# Design review: a nanobody against UPF0102 protein LKD31_03860

The target was LKD31_03860, a UPF0102 family protein from Eubacteriales. Its site combined one face of a helix near the N-terminus with a stretch of strand near the C-terminus.

Target sequence: MPNTGSGRLGEQLTAEYLEEKGYEIVERNFKCRFGEIDVIAQNDRYLAFVEVKTRSADGLSHPFEAITPSKRAKVIKTAQYYLINHETNLQPRFDAAAVFTENGALVKIEYLENAFY

Starting nanobody sequence: EVQLVESGGGLVQAGGSLRLSCAASGFNVSSSLMGWYRQAPGKQRVVVASISISGTTTYPDSVKGRFTISRDNAKNTVYLQMNSLKPEDTAVYYCAKLKQDINDYEHWGQGTQVTVSS

Residues are numbered sequentially along each chain, without an antibody numbering scheme. Every structure and binding outcome here came from computation rather than experiment.

The target's helix presented L9, Q12, L13, E16, Y17 and E20, and its strand ran from A105 to Y111. At the start, the binder's CDR1 and CDR2 touched both elements, while CDR3 paired with the strand backbone and reached target Y17. Each mutant was built on the best design so far, the incumbent, and compared with it.

## I53→L and S54→G

The CDR2 swaps I53→L and S54→G were a predicted gain for binding. Leucine rested against target E20, as isoleucine had. Binder S54 had touched and hydrogen-bonded to target E16, and glycine bonded to that glutamate through its backbone. Elsewhere, binder L33 traded target I109 for K108, and the hydrogen bonds from binder S31 to target E20 and binder I102 to target Y111 disappeared.

Glycine's flexibility may have helped the loop offer a backbone amide to the carboxylate, although neither swap was tested alone. Both were carried forward.

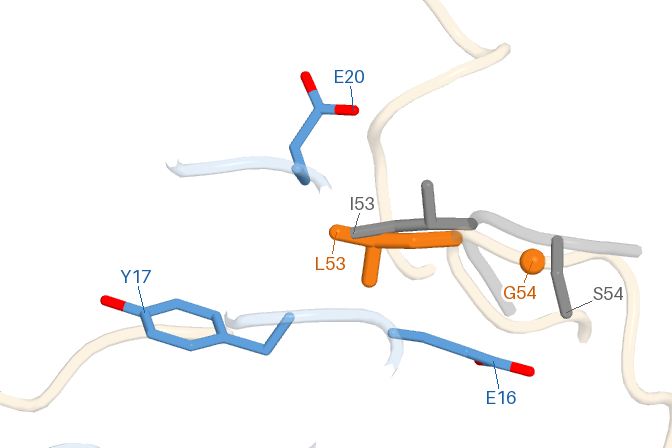
I53→L and S54→G beside target E16, Y17 and E20, with old side chains in gray, new ones in orange and target residues in blue. Throughout, dashed lines are the polar contacts of just the one model drawn; the text follows the consensus of the predictions, so the two can differ.

## L53→N and T56→K

Predicted binding after L53→N and T56→K deteriorated sharply, and the incumbent stayed. Binder L53 had leaned on target E20, and binder T56 had hydrogen-bonded to target E16. The mutant could not be placed reliably, so its contacts were unknown. Asparagine removed nonpolar surface, and a lysine near the acidic helix was apparently not enough to rescue the pair.

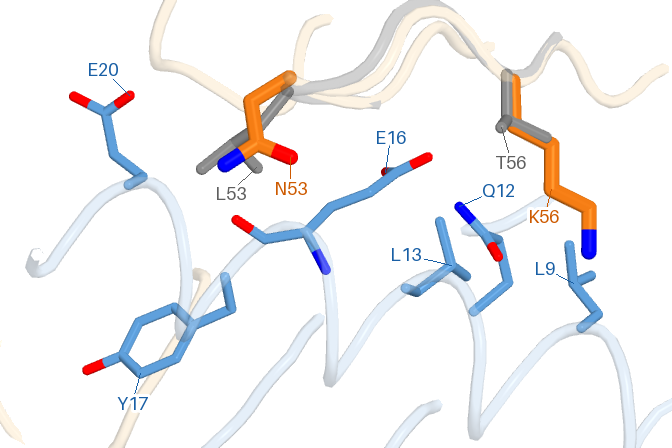
L53→N and T56→K, overlaid on the earlier design's pose, near target Q12, E16 and E20.

## T56→R and D101→M

With T56→R and D101→M installed, the nanobody was expected to be a far inferior binder, and neither swap was kept. They replaced the side chains that had hydrogen-bonded to target E16 and Y17, respectively; binder D101 had also paired with the backbone of target I109. No dependable complex emerged. The longer side chains may have been hard to accommodate.

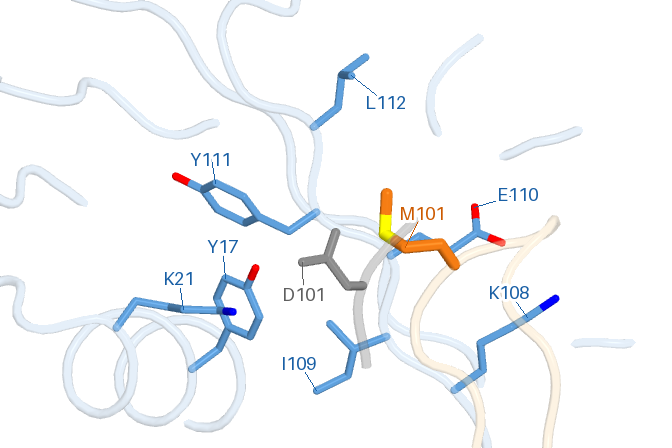
D101→M, superimposed on the earlier design's pose, near target Y17, K21 and I109.

## S50→D and S52→H

S50→D and S52→H left predicted affinity greatly diminished versus the incumbent, and were discarded. Binder S50 had hydrogen-bonded to the backbone of target L106, and binder S52 to target E16. The mutant's placement was uncertain. Charged aspartate cannot donate a hydrogen bond as serine does, and histidine needs much more room, so either could have disturbed these close polar contacts.

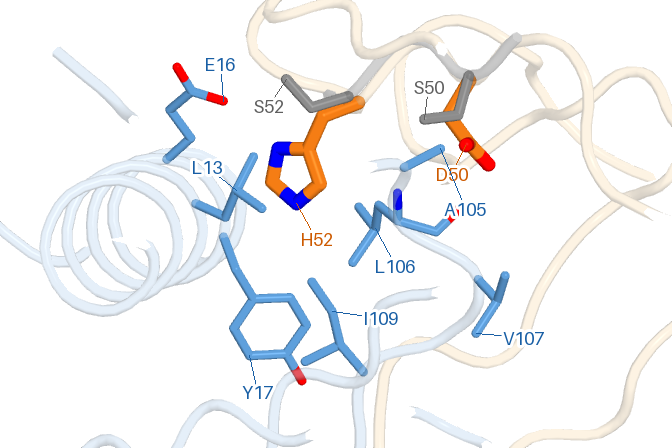
S50→D and S52→H with target L13, E16, Y17 and L106.

## L33→I and T56→A

Modeling suggested that, upon L33→I and T56→A, the binder lost affinity, so the incumbent stood. In CDR1, isoleucine still touched target L106 but exchanged K108 for I109. Alanine only grazed target E16, where threonine had made a hydrogen bond. Binder L53 gained contact with target E16 and Y17, which perhaps failed to offset a position 56 that now offered neither a hydroxyl nor much surface.

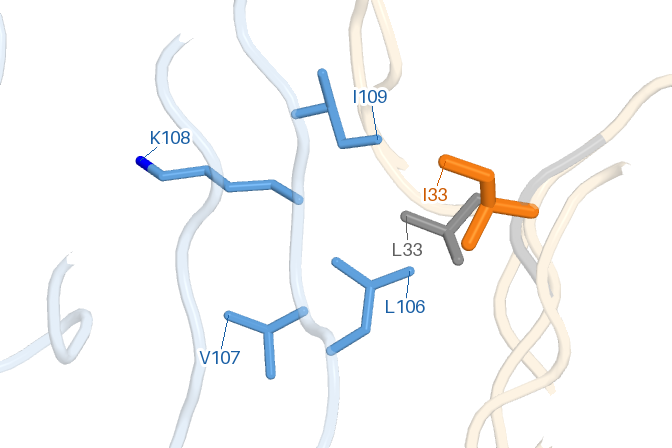
L33→I beside target L106, V107, K108 and I109.

## T56→I and D101→G

T56→I and D101→G were predicted to be beneficial for binding relative to the incumbent. Isoleucine gave up the hydrogen bond to target E16 and settled against target Q12. Glycine lost the bond to target Y17 but preserved backbone pairing with I109. Binder L33 moved from target L106 to V107, framework residue V47 reached target E102, and the backbone of binder L53 bonded to target E16.

The old side-chain hydrogen bonds were thus dispensable in this combination. Compact nonpolar packing at 56, or one less acidic group facing a glutamate-rich site, may explain the gain. This mutant became the incumbent.

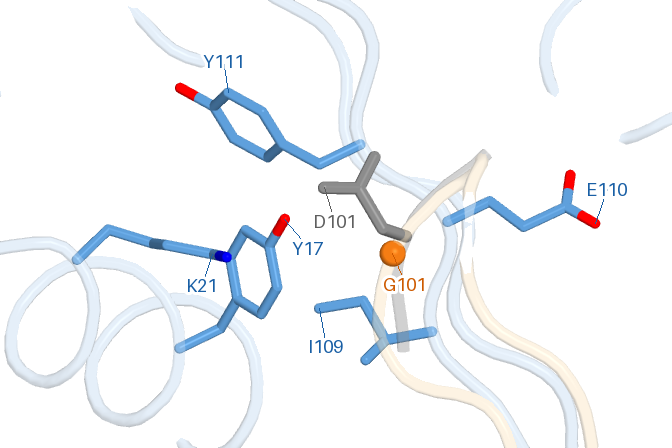
D101→G with target Y17, K21 and I109.

## T57→D and K99→W

T57→D and K99→W were a computed loss for binding and were dropped. Binder position 57 made no lasting target contact before or after. Tryptophan kept lysine's contact with target K108 and its backbone bond to I109, but replaced the salt bridge to E110 with simple packing. Binder L33 also regained target L106. Both swaps made the binder more negative, which may have suited this acidic site poorly.

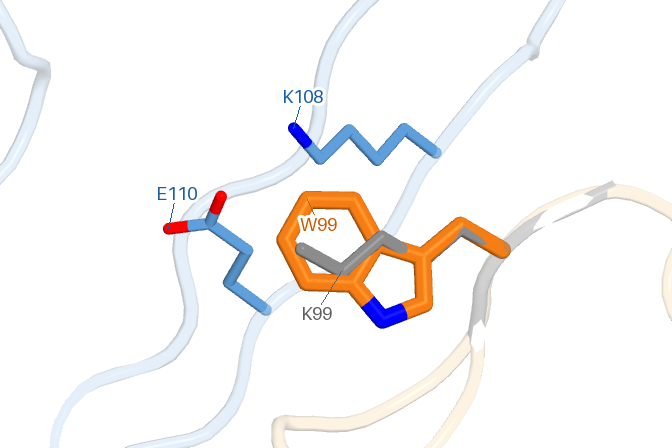
K99→W beside target K108 and E110.

## S31→T and Q100→L

Modeled binding of the target after S31→T and Q100→L improved. Threonine lay against target E20, as serine had. Leucine kept glutamine's contact with target Y17 and added I109, spanning helix and strand. Binder I56 also reached target E16, while binder L33 left target K108 and binder L53 lost its backbone bond to target E16.

A hydrophobic side chain between a tyrosine and an isoleucine was a plausible source of the gain, though its share could not be separated from threonine's. Both swaps entered the incumbent.

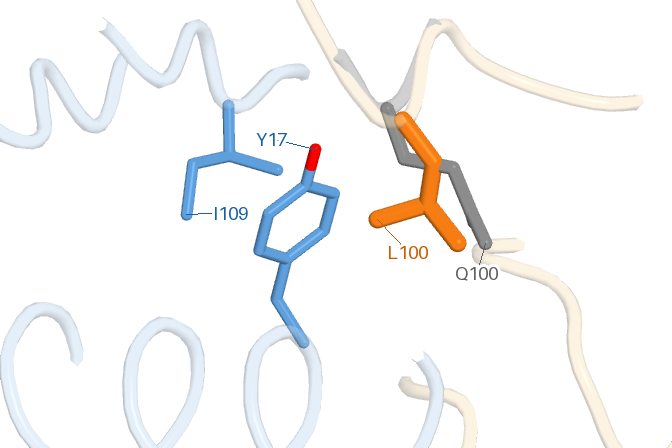
Q100→L beside target Y17 and I109.

## L53→F and L98→I

Carrying L53→F and L98→I, the nanobody was predicted to be a much poorer binder, and was set aside. Phenylalanine added target Y17 to leucine's contacts with E16 and E20, and binder position 98 stayed on target V107. However, binder T31, L33 and T58 lost their packing against target E20, V107 and L106, respectively. The ring may have won its local contact by unseating the rest of the interface.

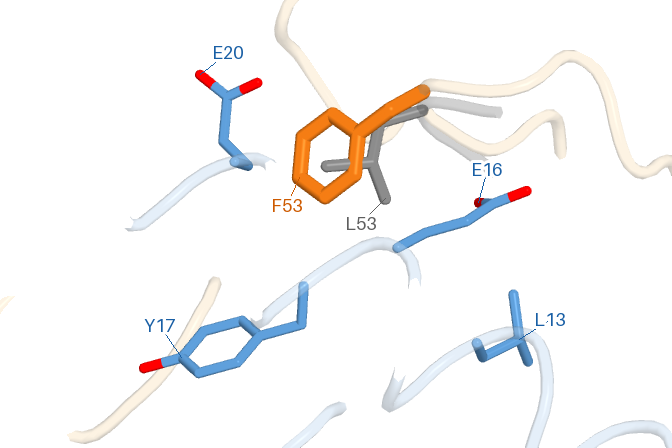
L53→F with target L13, E16, Y17 and E20.

## L53→W and L98→F

With L53→W and L98→F, computed affinity fell far below that of the incumbent, which was retained. Tryptophan lay against target E16 and Y17 and hydrogen-bonded to the E16 backbone, but abandoned E20. Phenylalanine, like leucine, touched target V107. Binder L33 and S50 gained packing on target L106, while binder T58 lost it and L33 left target V107. Again, bulk at 53 may have shifted the binder, though position 98 changed too.

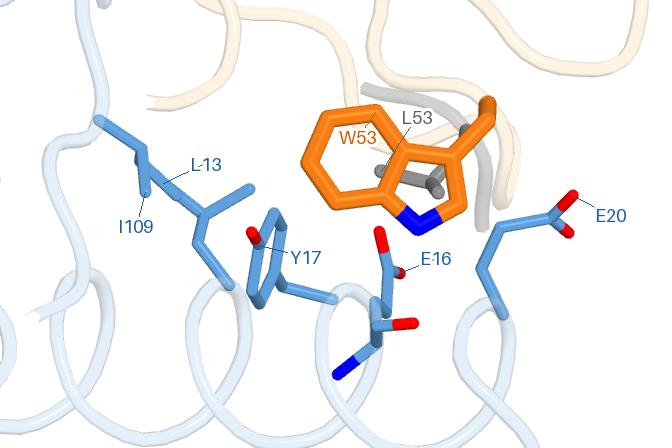
L53→W with target E16, Y17, E20 and I109.

## S50→W and L53→Y

Modeling indicated that S50→W and L53→Y cost the binder a great deal of affinity, and neither was adopted. Binder S50 had bonded to the backbone of target L106, and binder L53 had covered target E16 and E20. No trustworthy arrangement was found for the mutant. Large rings facing both strand and helix probably crowded the interface.

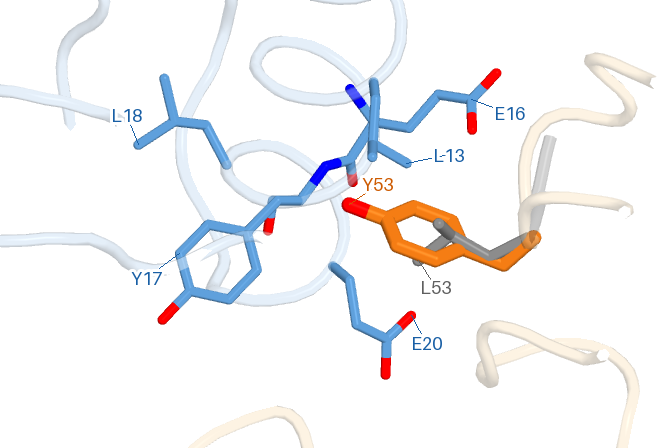
L53→Y, laid onto the earlier design's pose, near target E16, Y17 and E20.

## L33→Y and T58→V

L33→Y and T58→V were predicted to be highly detrimental to binding, leaving the incumbent unchanged. Binder L33 had touched target V107. Binder T58 had nestled among target L9, A105 and L106 while hydrogen-bonding to the L106 backbone. The mutant had no well-defined binding mode. Valine mimics threonine's shape without its hydroxyl, so a lost bond was one possible cause, and tyrosine's bulk another.

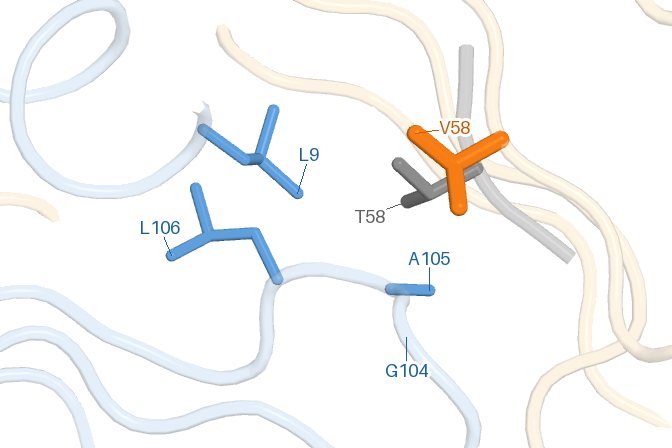
T58→V with target L9, G104, A105 and L106.

## K99→E and G101→D

K99→E and G101→D were a large predicted loss for binding and were not kept. Glutamate remained against target K108 and even formed a salt bridge with it, while aspartate only brushed target Y17 and I109. Neither position kept its backbone hydrogen bond to target I109, suggesting that the new charge pair was a poor exchange for strand pairing.

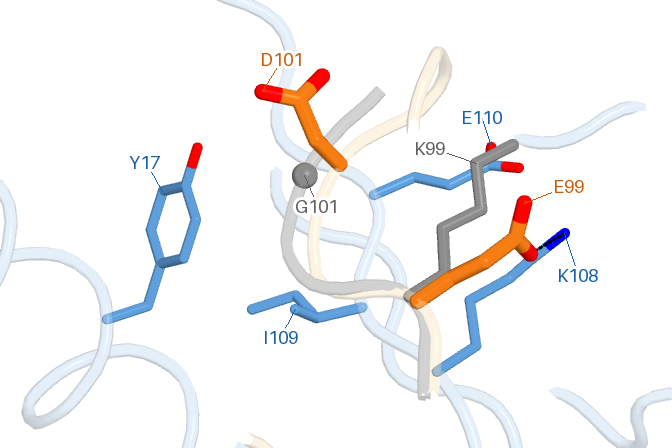
K99→E and G101→D with target Y17, K108, I109 and E110.

## K99→A and G101→D

Computed binding after K99→A and G101→D deteriorated, and the incumbent held. Alanine still touched target K108, and both positions kept their backbone pairing with target I109. Aspartate added packing and a hydrogen bond with target Y17, plus a salt bridge to K21, so the contacts did not explain the loss. This mutant differed from the preceding one only at binder position 99, where alanine was better tolerated than glutamate.

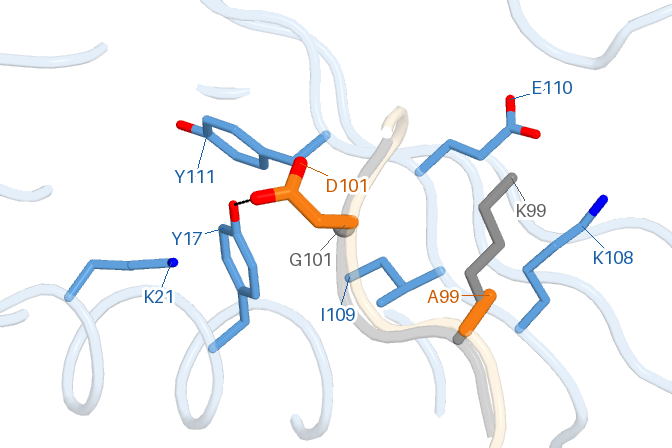
K99→A and G101→D with target Y17, K21, K108 and I109.

## S50→W and G54→Y

With S50→W and G54→Y in place, the nanobody was expected to bind far more weakly, and the pair was rejected. Binder S50 and G54 had hydrogen-bonded to target L106 and E16, respectively. The mutant yielded no convincing complex. Tryptophan may again have been too large for position 50, and tyrosine may have restricted a loop shape that glycine allowed.

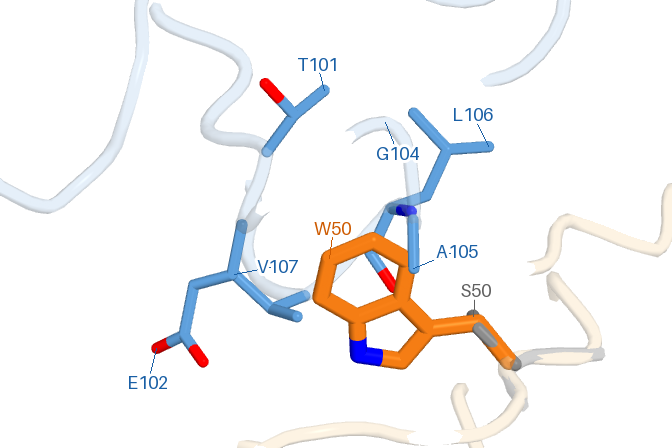
S50→W, overlaid on the earlier design's pose, near target E102, A105, L106 and V107.

## T31→F and L33→D

T31→F and L33→D left modeled affinity greatly reduced versus the incumbent, and were not carried forward. Binder T31 had rested on target E20 and binder L33 on target V107; the mutant's position was unresolved. Burying aspartate against a hydrophobic strand would probably be costly, and phenylalanine may have crowded the helix.

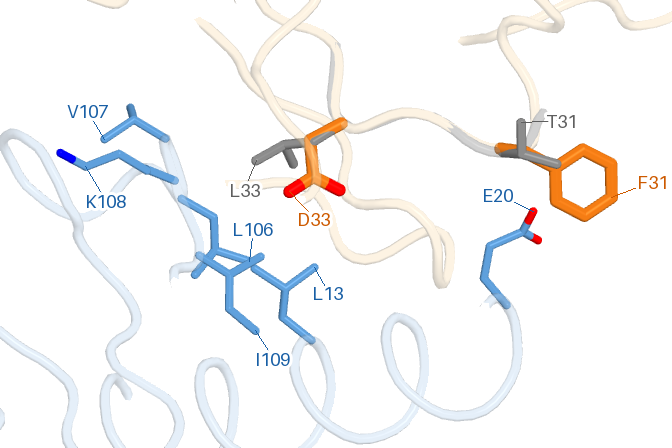
T31→F and L33→D, superimposed on the earlier design's pose, near target E20, L106 and V107.

## The resulting design

The best design combined S31→T, I53→L, S54→G, T56→I, Q100→L and D101→G. Its predicted binding was far better than the starting nanobody's, and its interface was modeled with confidence.

Final sequence: EVQLVESGGGLVQAGGSLRLSCAASGFNVSTSLMGWYRQAPGKQRVVVASISLGGITTYPDSVKGRFTISRDNAKNTVYLQMNSLKPEDTAVYYCAKLKLGINDYEHWGQGTQVTVSS

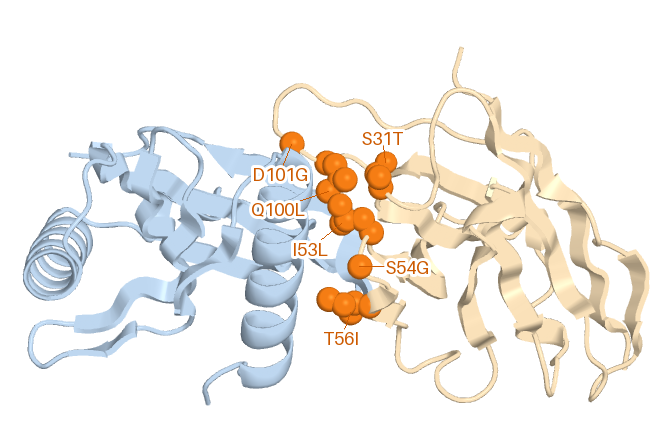
The whole final complex, with the target in pale blue, the binder in pale orange and side chains that differ from the start as orange spheres.

## What this target wants from a binder

Along the target's strand, the predictions favored backbone pairing from binder K99 and G101 to target I109, and small hydroxyl-bearing residues at binder 50 and 58 to bond with the backbone of target L106. Aliphatic binder residues L33, V47 and L98 covered target V107, while binder L100 bridged target I109 and Y17.

Along the helix, they favored surrounding target E16 with hydrogen bonds from binder S52 and the G54 backbone, and with medium-sized nonpolar side chains at binder 53 and 56. Binder T31 and L53 covered target E20.

Because swaps came in pairs, most single-position preferences remained inferences. The predictions disfavored mutants with aromatic rings at binder 31, 33, 50, 52, 53 or 54, acidic residues at 33, 50 or 99, long basic residues at 56, or aspartate restored at 101. New salt bridges and ring contacts did not pay when backbone pairing or neighboring packing was lost.